Q: What is the target, and where does the binder sit?

A: It is a Tail Collar domain protein from Pseudomonadota, possibly just one domain. The site spans largely hydrophobic strands, a short helix and surrounding loops. The binder is a 93-residue minibinder. All structures and outcomes here are computed, not measured.

Q: The target sequence is: MDPILGMIALFSFPFQMEGWAPCDGRLLPIMQYQALYSLMGTTYGGDGQSTFGIPKMAAPAQGMSYQIALNGVYPQRA

The starting binder is: QSIPPPKPFDEDGELIIYLVEKDEDGKAEIRPYRPSELDGQSEYIIEFLIEFTEYNIAYLEEMIEELEGEGEDVSYLERFLRKFRRALRSLQQ

Predicted starting complex, target first:
């Protein structure tokens, strides 16, 4: 069961969930995540040629993480 | 483009998720949603969120048990466990 691409939700653990990335402001390669890049652009960083950024979203407590879905159903419309 | 500090639950205890959308200028905007607010995708995403929430609950239960055995204060984890359990009930109606 796939999430919506680019969905951000709170996980109760700090490790990276498969198919997600922690929202820690990191840069991602455009070639690997082209669909997510089409949503994100360079709003949260990156050079727009090889990399783009994801948001930095602090978790409400130690040992938790907000993570963004790197794959999934494209959120164009229902 | 900035949002308030993220909240995992609303004041009624419903789960909040965030979606990336484009604003009027074509820039990415991160917007909060309750599961019931997702147009046309409500049933699909609710099944996902049930499974997601069950996974979070199971992990919290394991972690609380381990930390209590080590004598650690787990009250903050117990508060989140109660919130995830409440959110799960809301998703299942």
């Amino acid at each position: 069961m796939d999430p919506i691409l680019g969905m951000i939700a709170l996980f109760s653990f700090p490790f990276q969930m498969e198919g997600w990335a922690p929202c820690d402001g990191r840069l991602l390669p455009i070639m690997q995540y082209q669909a997510l890049y089409s949503l994100m652009g360079t709003t949260y960083g990156g050079d727009g040629q090889s990399t783009f950024g994801i948001p930095k979203m602090a978790a409400p407590a130690q040992g938790m993480s907000y993570q963004i879905a790197l794959n999934g159903v494209y959120p164009q419309r229902a | 483009q900035s949002i308030p500090p993220p909240k995992p639950f609303d004041e009624d205890g419903e789960l909040i998720i965030y979606l990336v959308e484009k604003d009027e200028d074509g820039k990415a905007e991160i917007r909060p949603y309750r599961p019931s607010e997702l147009d046309g995708q409500s049933e699909y995403i609710i099944e996902f969120l049930i499974e997601f929430t069950e996974y979070n609950i199971a992990y919290l239960e394991e972690m609380i048990e381990e930390l209590e055995g080590e004598g650690e204060d787990v009250s903050y984890l117990e508060r989140f466990l109660r919130k995830f359990r409440r959110a799960l009930r809301s998703l299942q109606q």

Each candidate makes replacements in the template, the best binder so far. Does I to H at position 30, with I to L at 45, sacrifice binding strength?

A: Yes, predicted strength falls sharply. In the template, strand residue I30 meets target I8, Y44 and P55, while helix residue I45 meets target I4 and M7. Polar histidine may suit that greasy patch poorly, but the candidate cannot be placed reliably.

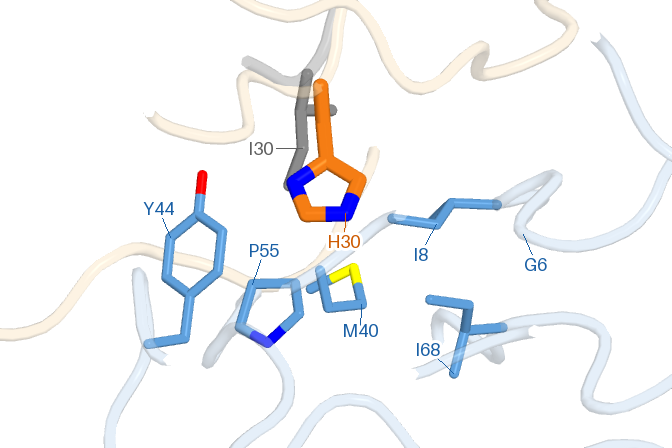
I to H at 30 near target I8, Y44 and P55, with the old side chain gray, the new orange and the target blue. Each close-up shows one of several predicted models, with close polar atoms joined by dashes; the discussion ignores those that don't recur across predictions.

Q: Does E to Y at 47, with N to Y at 56, tend to improve or spoil binding?

A: It tends to spoil predicted binding. Helix position 47 loses target M1. Y56 lies against target L10 through F13 but gives up asparagine's hydrogen bonds to L10 and S12, which may cost more than the ring supplies.

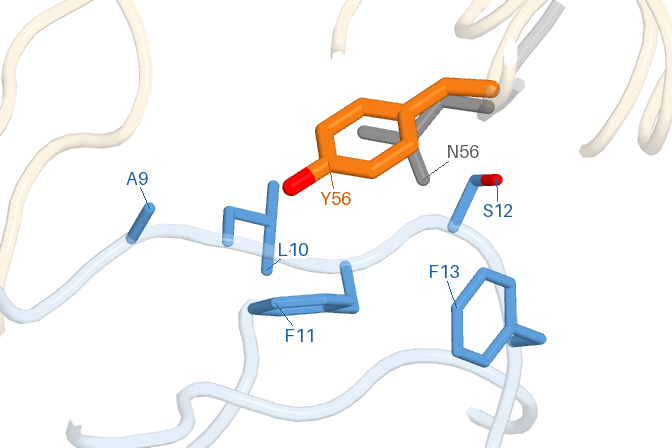
N to Y at 56, with target A9 through F13.

Q: Does K to E at 22, with Q to R at 41, hurt binding?

A: Yes, badly, in the prediction. Strand residue K22 hydrogen-bonds to target S38's backbone and touches L39. Glutamate, unable to donate that bond, does neither, and the binder repositions. Loop position 41 has no lasting contact either way.

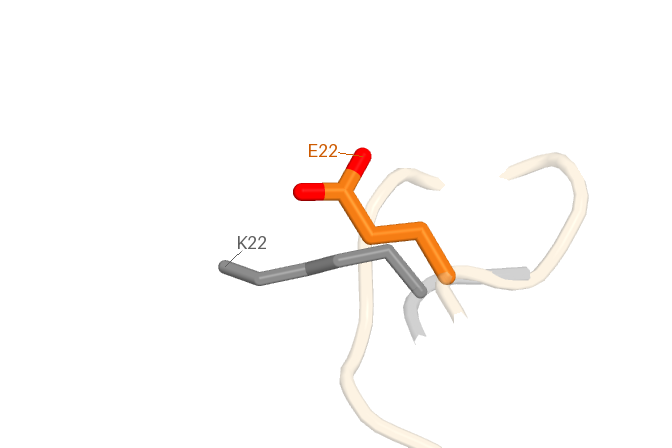
K to E at 22, with no target residue close enough to draw.

Q: Up, down or flat: binding after I to T at 17 and E to Q at 47?

A: Down, as modelled. The binder shifts, strand position 17 trades hydrophobic contact with target M7 for a hydrogen bond to L10's backbone, and Q47 loses target M1.

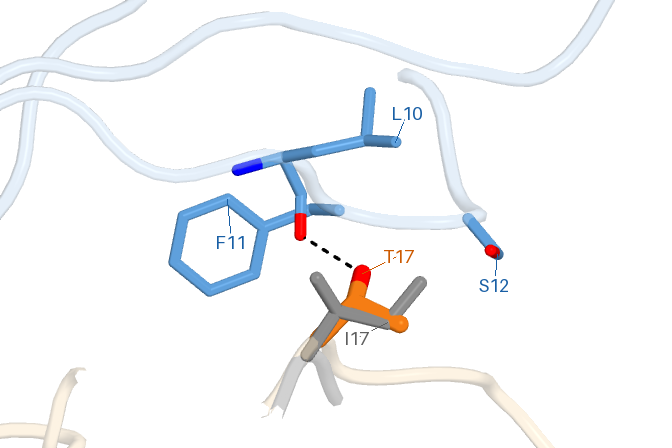
I to T at 17, with target L10, F11 and S12.

Q: Is binding better after L to I at 19 and K to L at 27?

A: No, it is predicted to be much worse. Strand residue L19 nestles against target I4 and M7, whereas I19 meets S12 in another binding arrangement. Position 27 loses its faint touch on target T43.

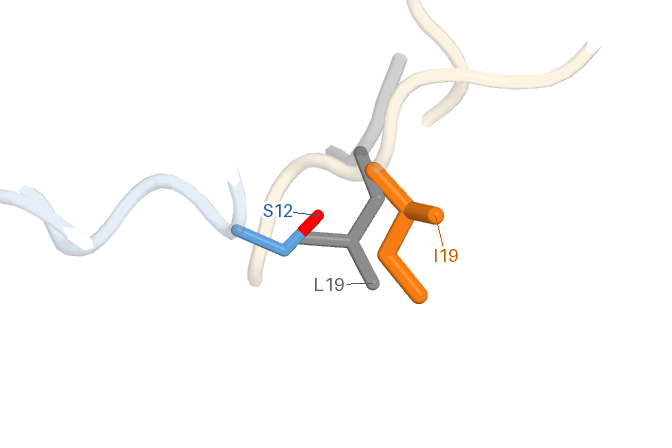
L to I at 19, with target S12.

Q: Does L to Y at 19, with F to L at 52, sacrifice strength?

A: Yes, predicted strength drops. Y19 also ends up at target S12. As the binder moves, helix position 52 exchanges target A9 and F11 for I8 and Y66, keeping L10.

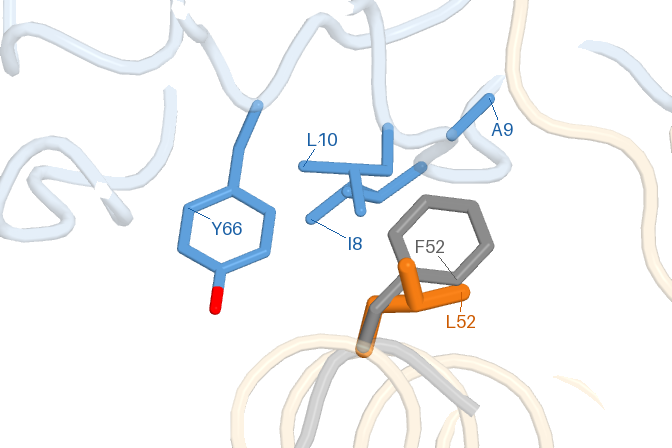
F to L at 52, with target I8, A9, L10 and Y66.

Q: Does K to S at 22, with E to Q at 51, improve or spoil binding?

A: It severely spoils predicted binding. Short serine loses lysine's contacts with target S38 and L39. In the reoriented binder, helix position 51, formerly grazing target M1, touches M57 and hydrogen-bonds to Y66. New contacts need not mean a better fit.

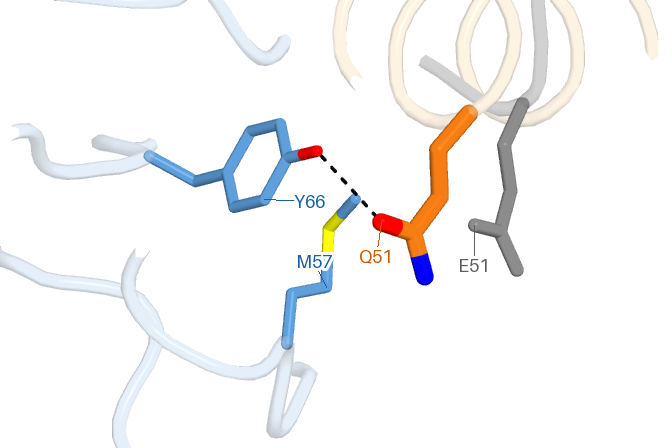
E to Q at 51, with target M57 and Y66.

Q: Does L to M at 19, with E to Q at 47, hurt?

A: Yes, it hurts modelled binding. The binder settles differently, with position 19 at target S12 and Q47 away from M1. Hydrophobicity alone may be insufficient at 19.

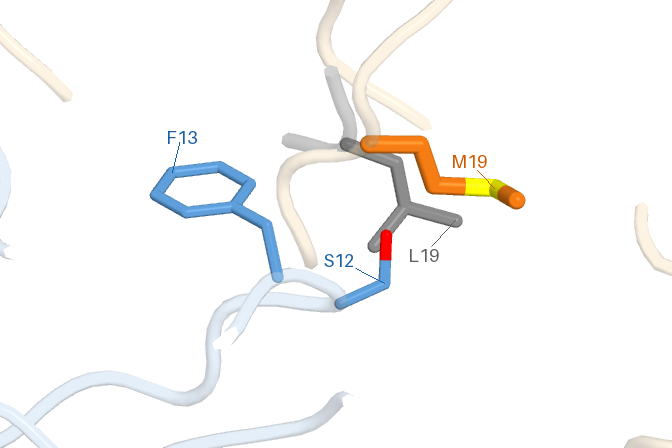
L to M at 19, with target S12 and F13.

Q: Up, down or flat after A to R at 28 and F to W at 84?

A: Roughly flat, by prediction. Strand residue A28 touches target M40 and T43, hydrogen-bonding to T43 through its backbone. R28 instead bonds to the backbones of target S38 and L39, while binder K22 loses its S38 bond, so gains and losses may cancel. Helix residue W84 rests on target L10, which phenylalanine only brushed. The template stays.

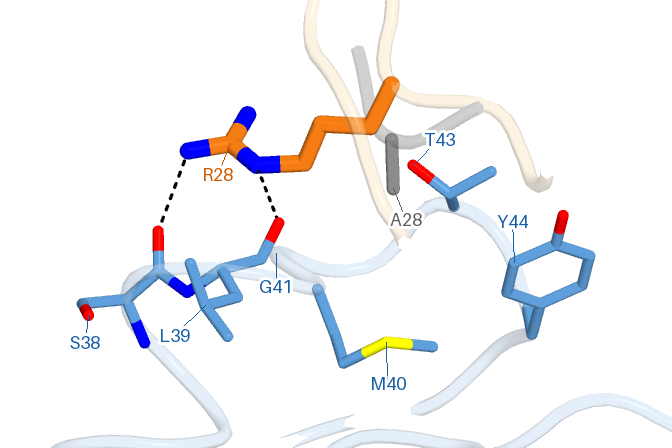
A to R at 28, with target S38, L39, M40 and T43.

Q: Is binding better after E to D at 47 and F to M at 84?

A: No, it is predicted to be worse. D47 retains target M1, but M84 has no lasting contact, and binder Y59 and L60 lose target S12. Loosening there may outweigh new contacts elsewhere.

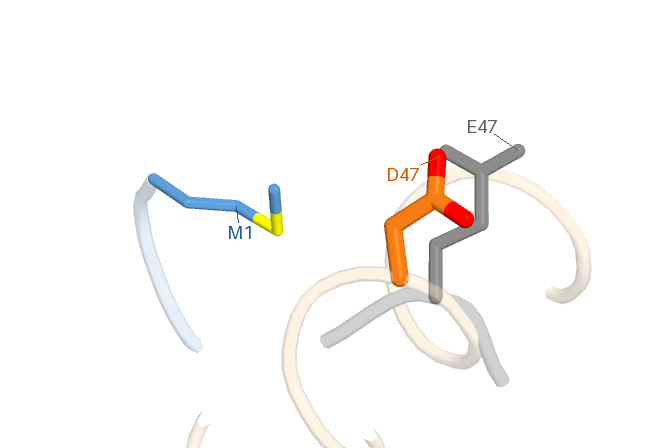
E to D at 47, with target M1.

Q: Does A to V at 28, with E to D at 51, sacrifice strength?

A: Yes, a great deal of predicted strength. Branched valine might crowd target M40 and T43 where flexible arginine can bend away, but without a dependable placement, contacts cannot explain the loss.

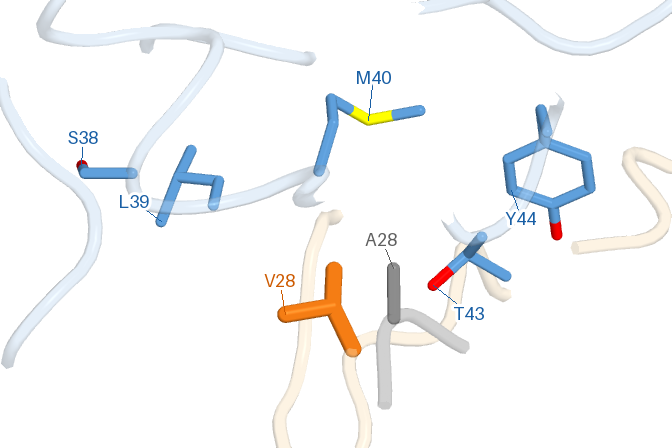
A to V at 28, with target M40 and T43.

Q: Does L to F at 19, with Y to M at 44, improve or spoil binding?

A: It spoils computed binding. The binder moves, taking F19 to target S12. Helix position 44 loses tyrosine's contact with target V73 and its hydrogen bond to D2's backbone, which methionine's side chain cannot donate.

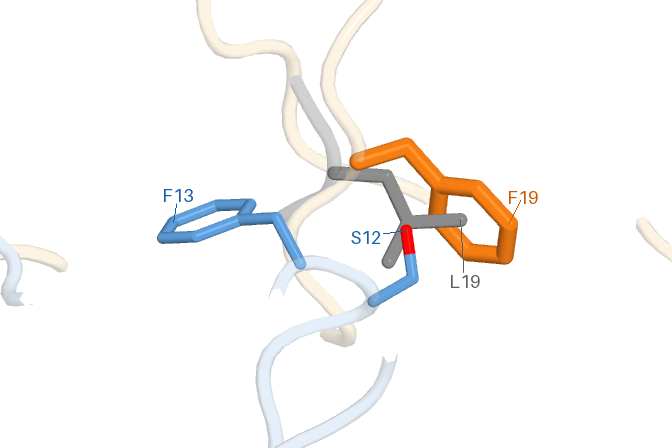
L to F at 19, with target S12 and F13.

Q: Does P to G at 8, with F to S at 48, hurt?

A: Yes, the predicted damage is large. Loop position 8 loses target L10. Helix residue F48 fills a hydrophobic patch of target M1, P3, M7 and W20, which small, polar serine probably cannot cover. S48 instead meets target P60 and hydrogen-bonds to Y66 in a rearranged complex.

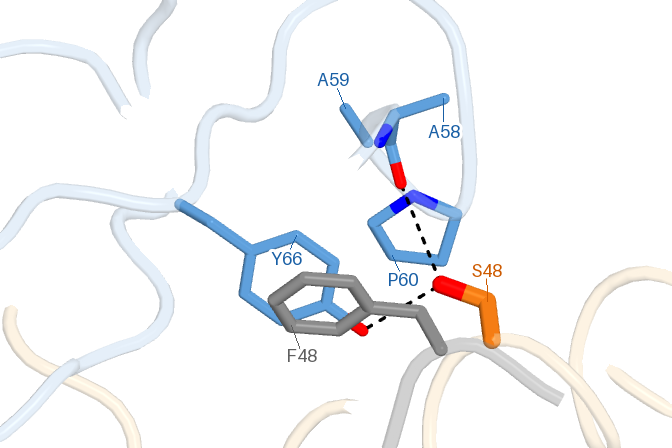
F to S at 48, with target P60 and Y66.

Q: Up, down or flat after L to I at 19 and Y to E at 44?

A: Down, as predicted. I19 again moves to target S12, and E44 loses target D2 and V73. Every replacement at 19 accompanies a displaced binder, suggesting leucine's shape matters, though none is made alone.

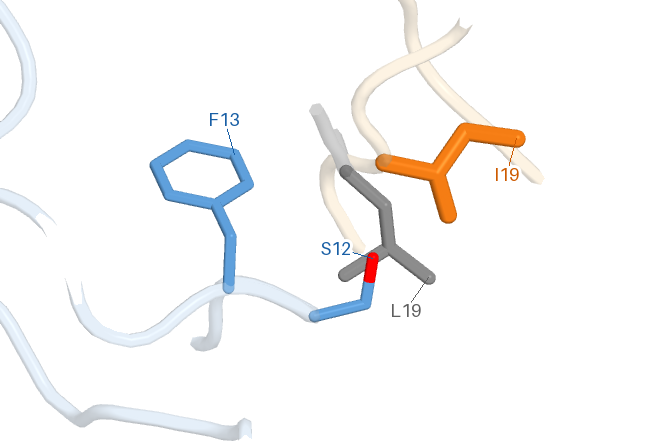
L to I at 19, with target S12 and F13.

Q: Is binding better after P to A at 35 and F to L at 52?

A: Not better; predicted binding is about unchanged. Loop position 35 stays off the interface. L52 keeps target F11 while losing A9 and L10, so the ring seems dispensable. The earlier loss with L52 therefore probably owes more to Y19.

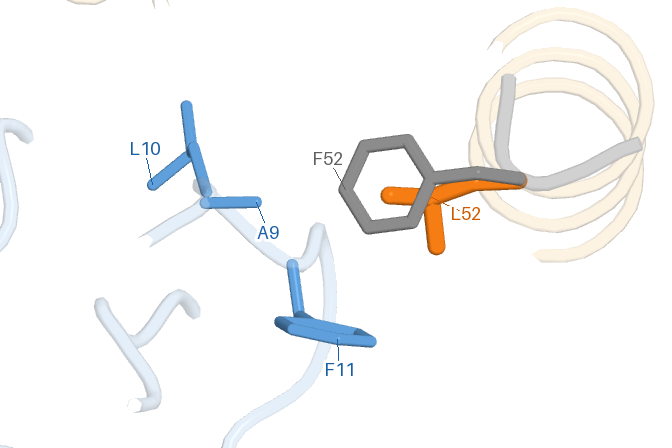
F to L at 52, with target A9, L10 and F11.

Q: Does Q to N at 1, with E to R at 47, sacrifice strength?

A: No, predicted strength improves, and this candidate becomes the template. At the binder's tip, N1 leans on target Y44, which glutamine merely grazed. R47 keeps target M1, and its positive charge might suit nearby target D2, though no salt bridge appears. Binder I30 loses target P55. Neither replacement earns sole credit.

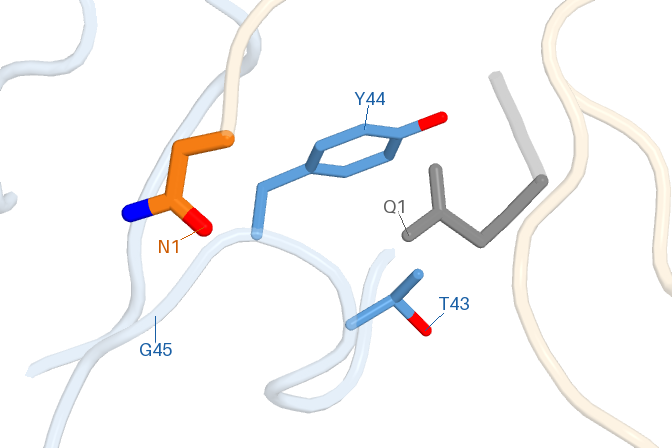
Q to N at 1, with target T43, Y44 and G45.

Q: Does K to E at 27, with N to Q at 56, improve or spoil binding?

A: It improves predicted binding over the new template, and both replacements are kept. Strand position 27 goes from skimming target T43 to hydrogen-bonding with it. Q56 loses the bond to target L10 but, unlike tyrosine, preserves those to S12. That may let the added T43 bond pay off.

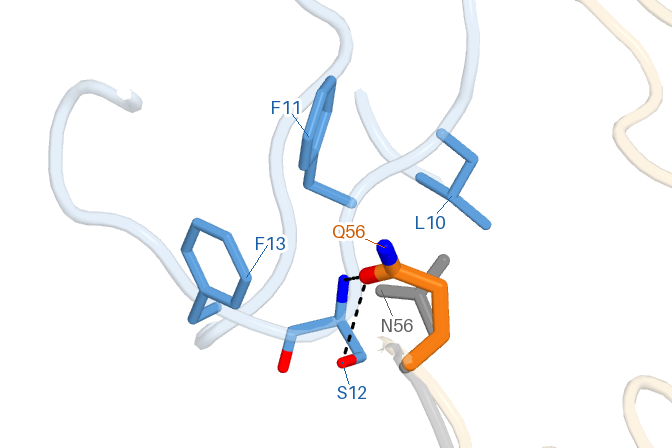
N to Q at 56, with target L10 through F13.

Q: Which design is best overall?

A: That last candidate, carrying N1, E27, R47 and Q56: NSIPPPKPFDEDGELIIYLVEKDEDGEAEIRPYRPSELDGQSEYIIRFLIEFTEYQIAYLEEMIEELEGEGEDVSYLERFLRKFRRALRSLQQ

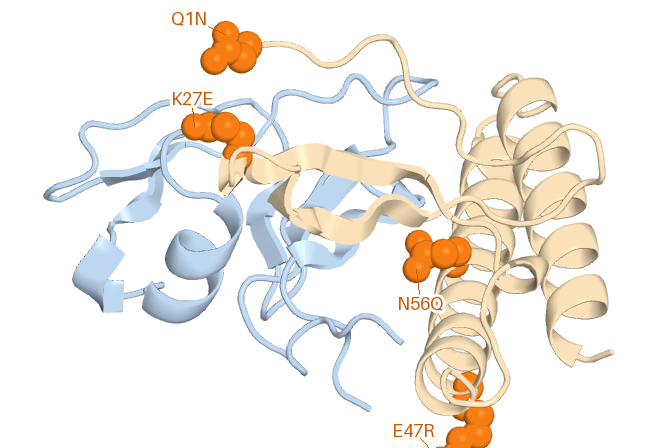
The final complex, target pale blue and binder pale orange, with changed side chains as orange spheres.

Q: What does this target want from a binder?

A: The predictions favor a strand pairing through binder Y18 with target I8, supported by hydrophobic I17, L19, V20 and I30. From the helix, they favor aromatic F48 over target M7 and W20, Y44 bonding to target D2, and phenylalanine or leucine at 52 against target F11.

Around that core, they favor hydrogen bonds: binder K22 to target S38's backbone, E27 to target T43, and an amide at 56 to target S12. Binder N1 with R47 also helps.

Because replacements come in pairs, the cautions are inferences: avoid changing L19, making 17, 30 or 48 polar, shortening K22, or placing valine at 28 or tyrosine at 56.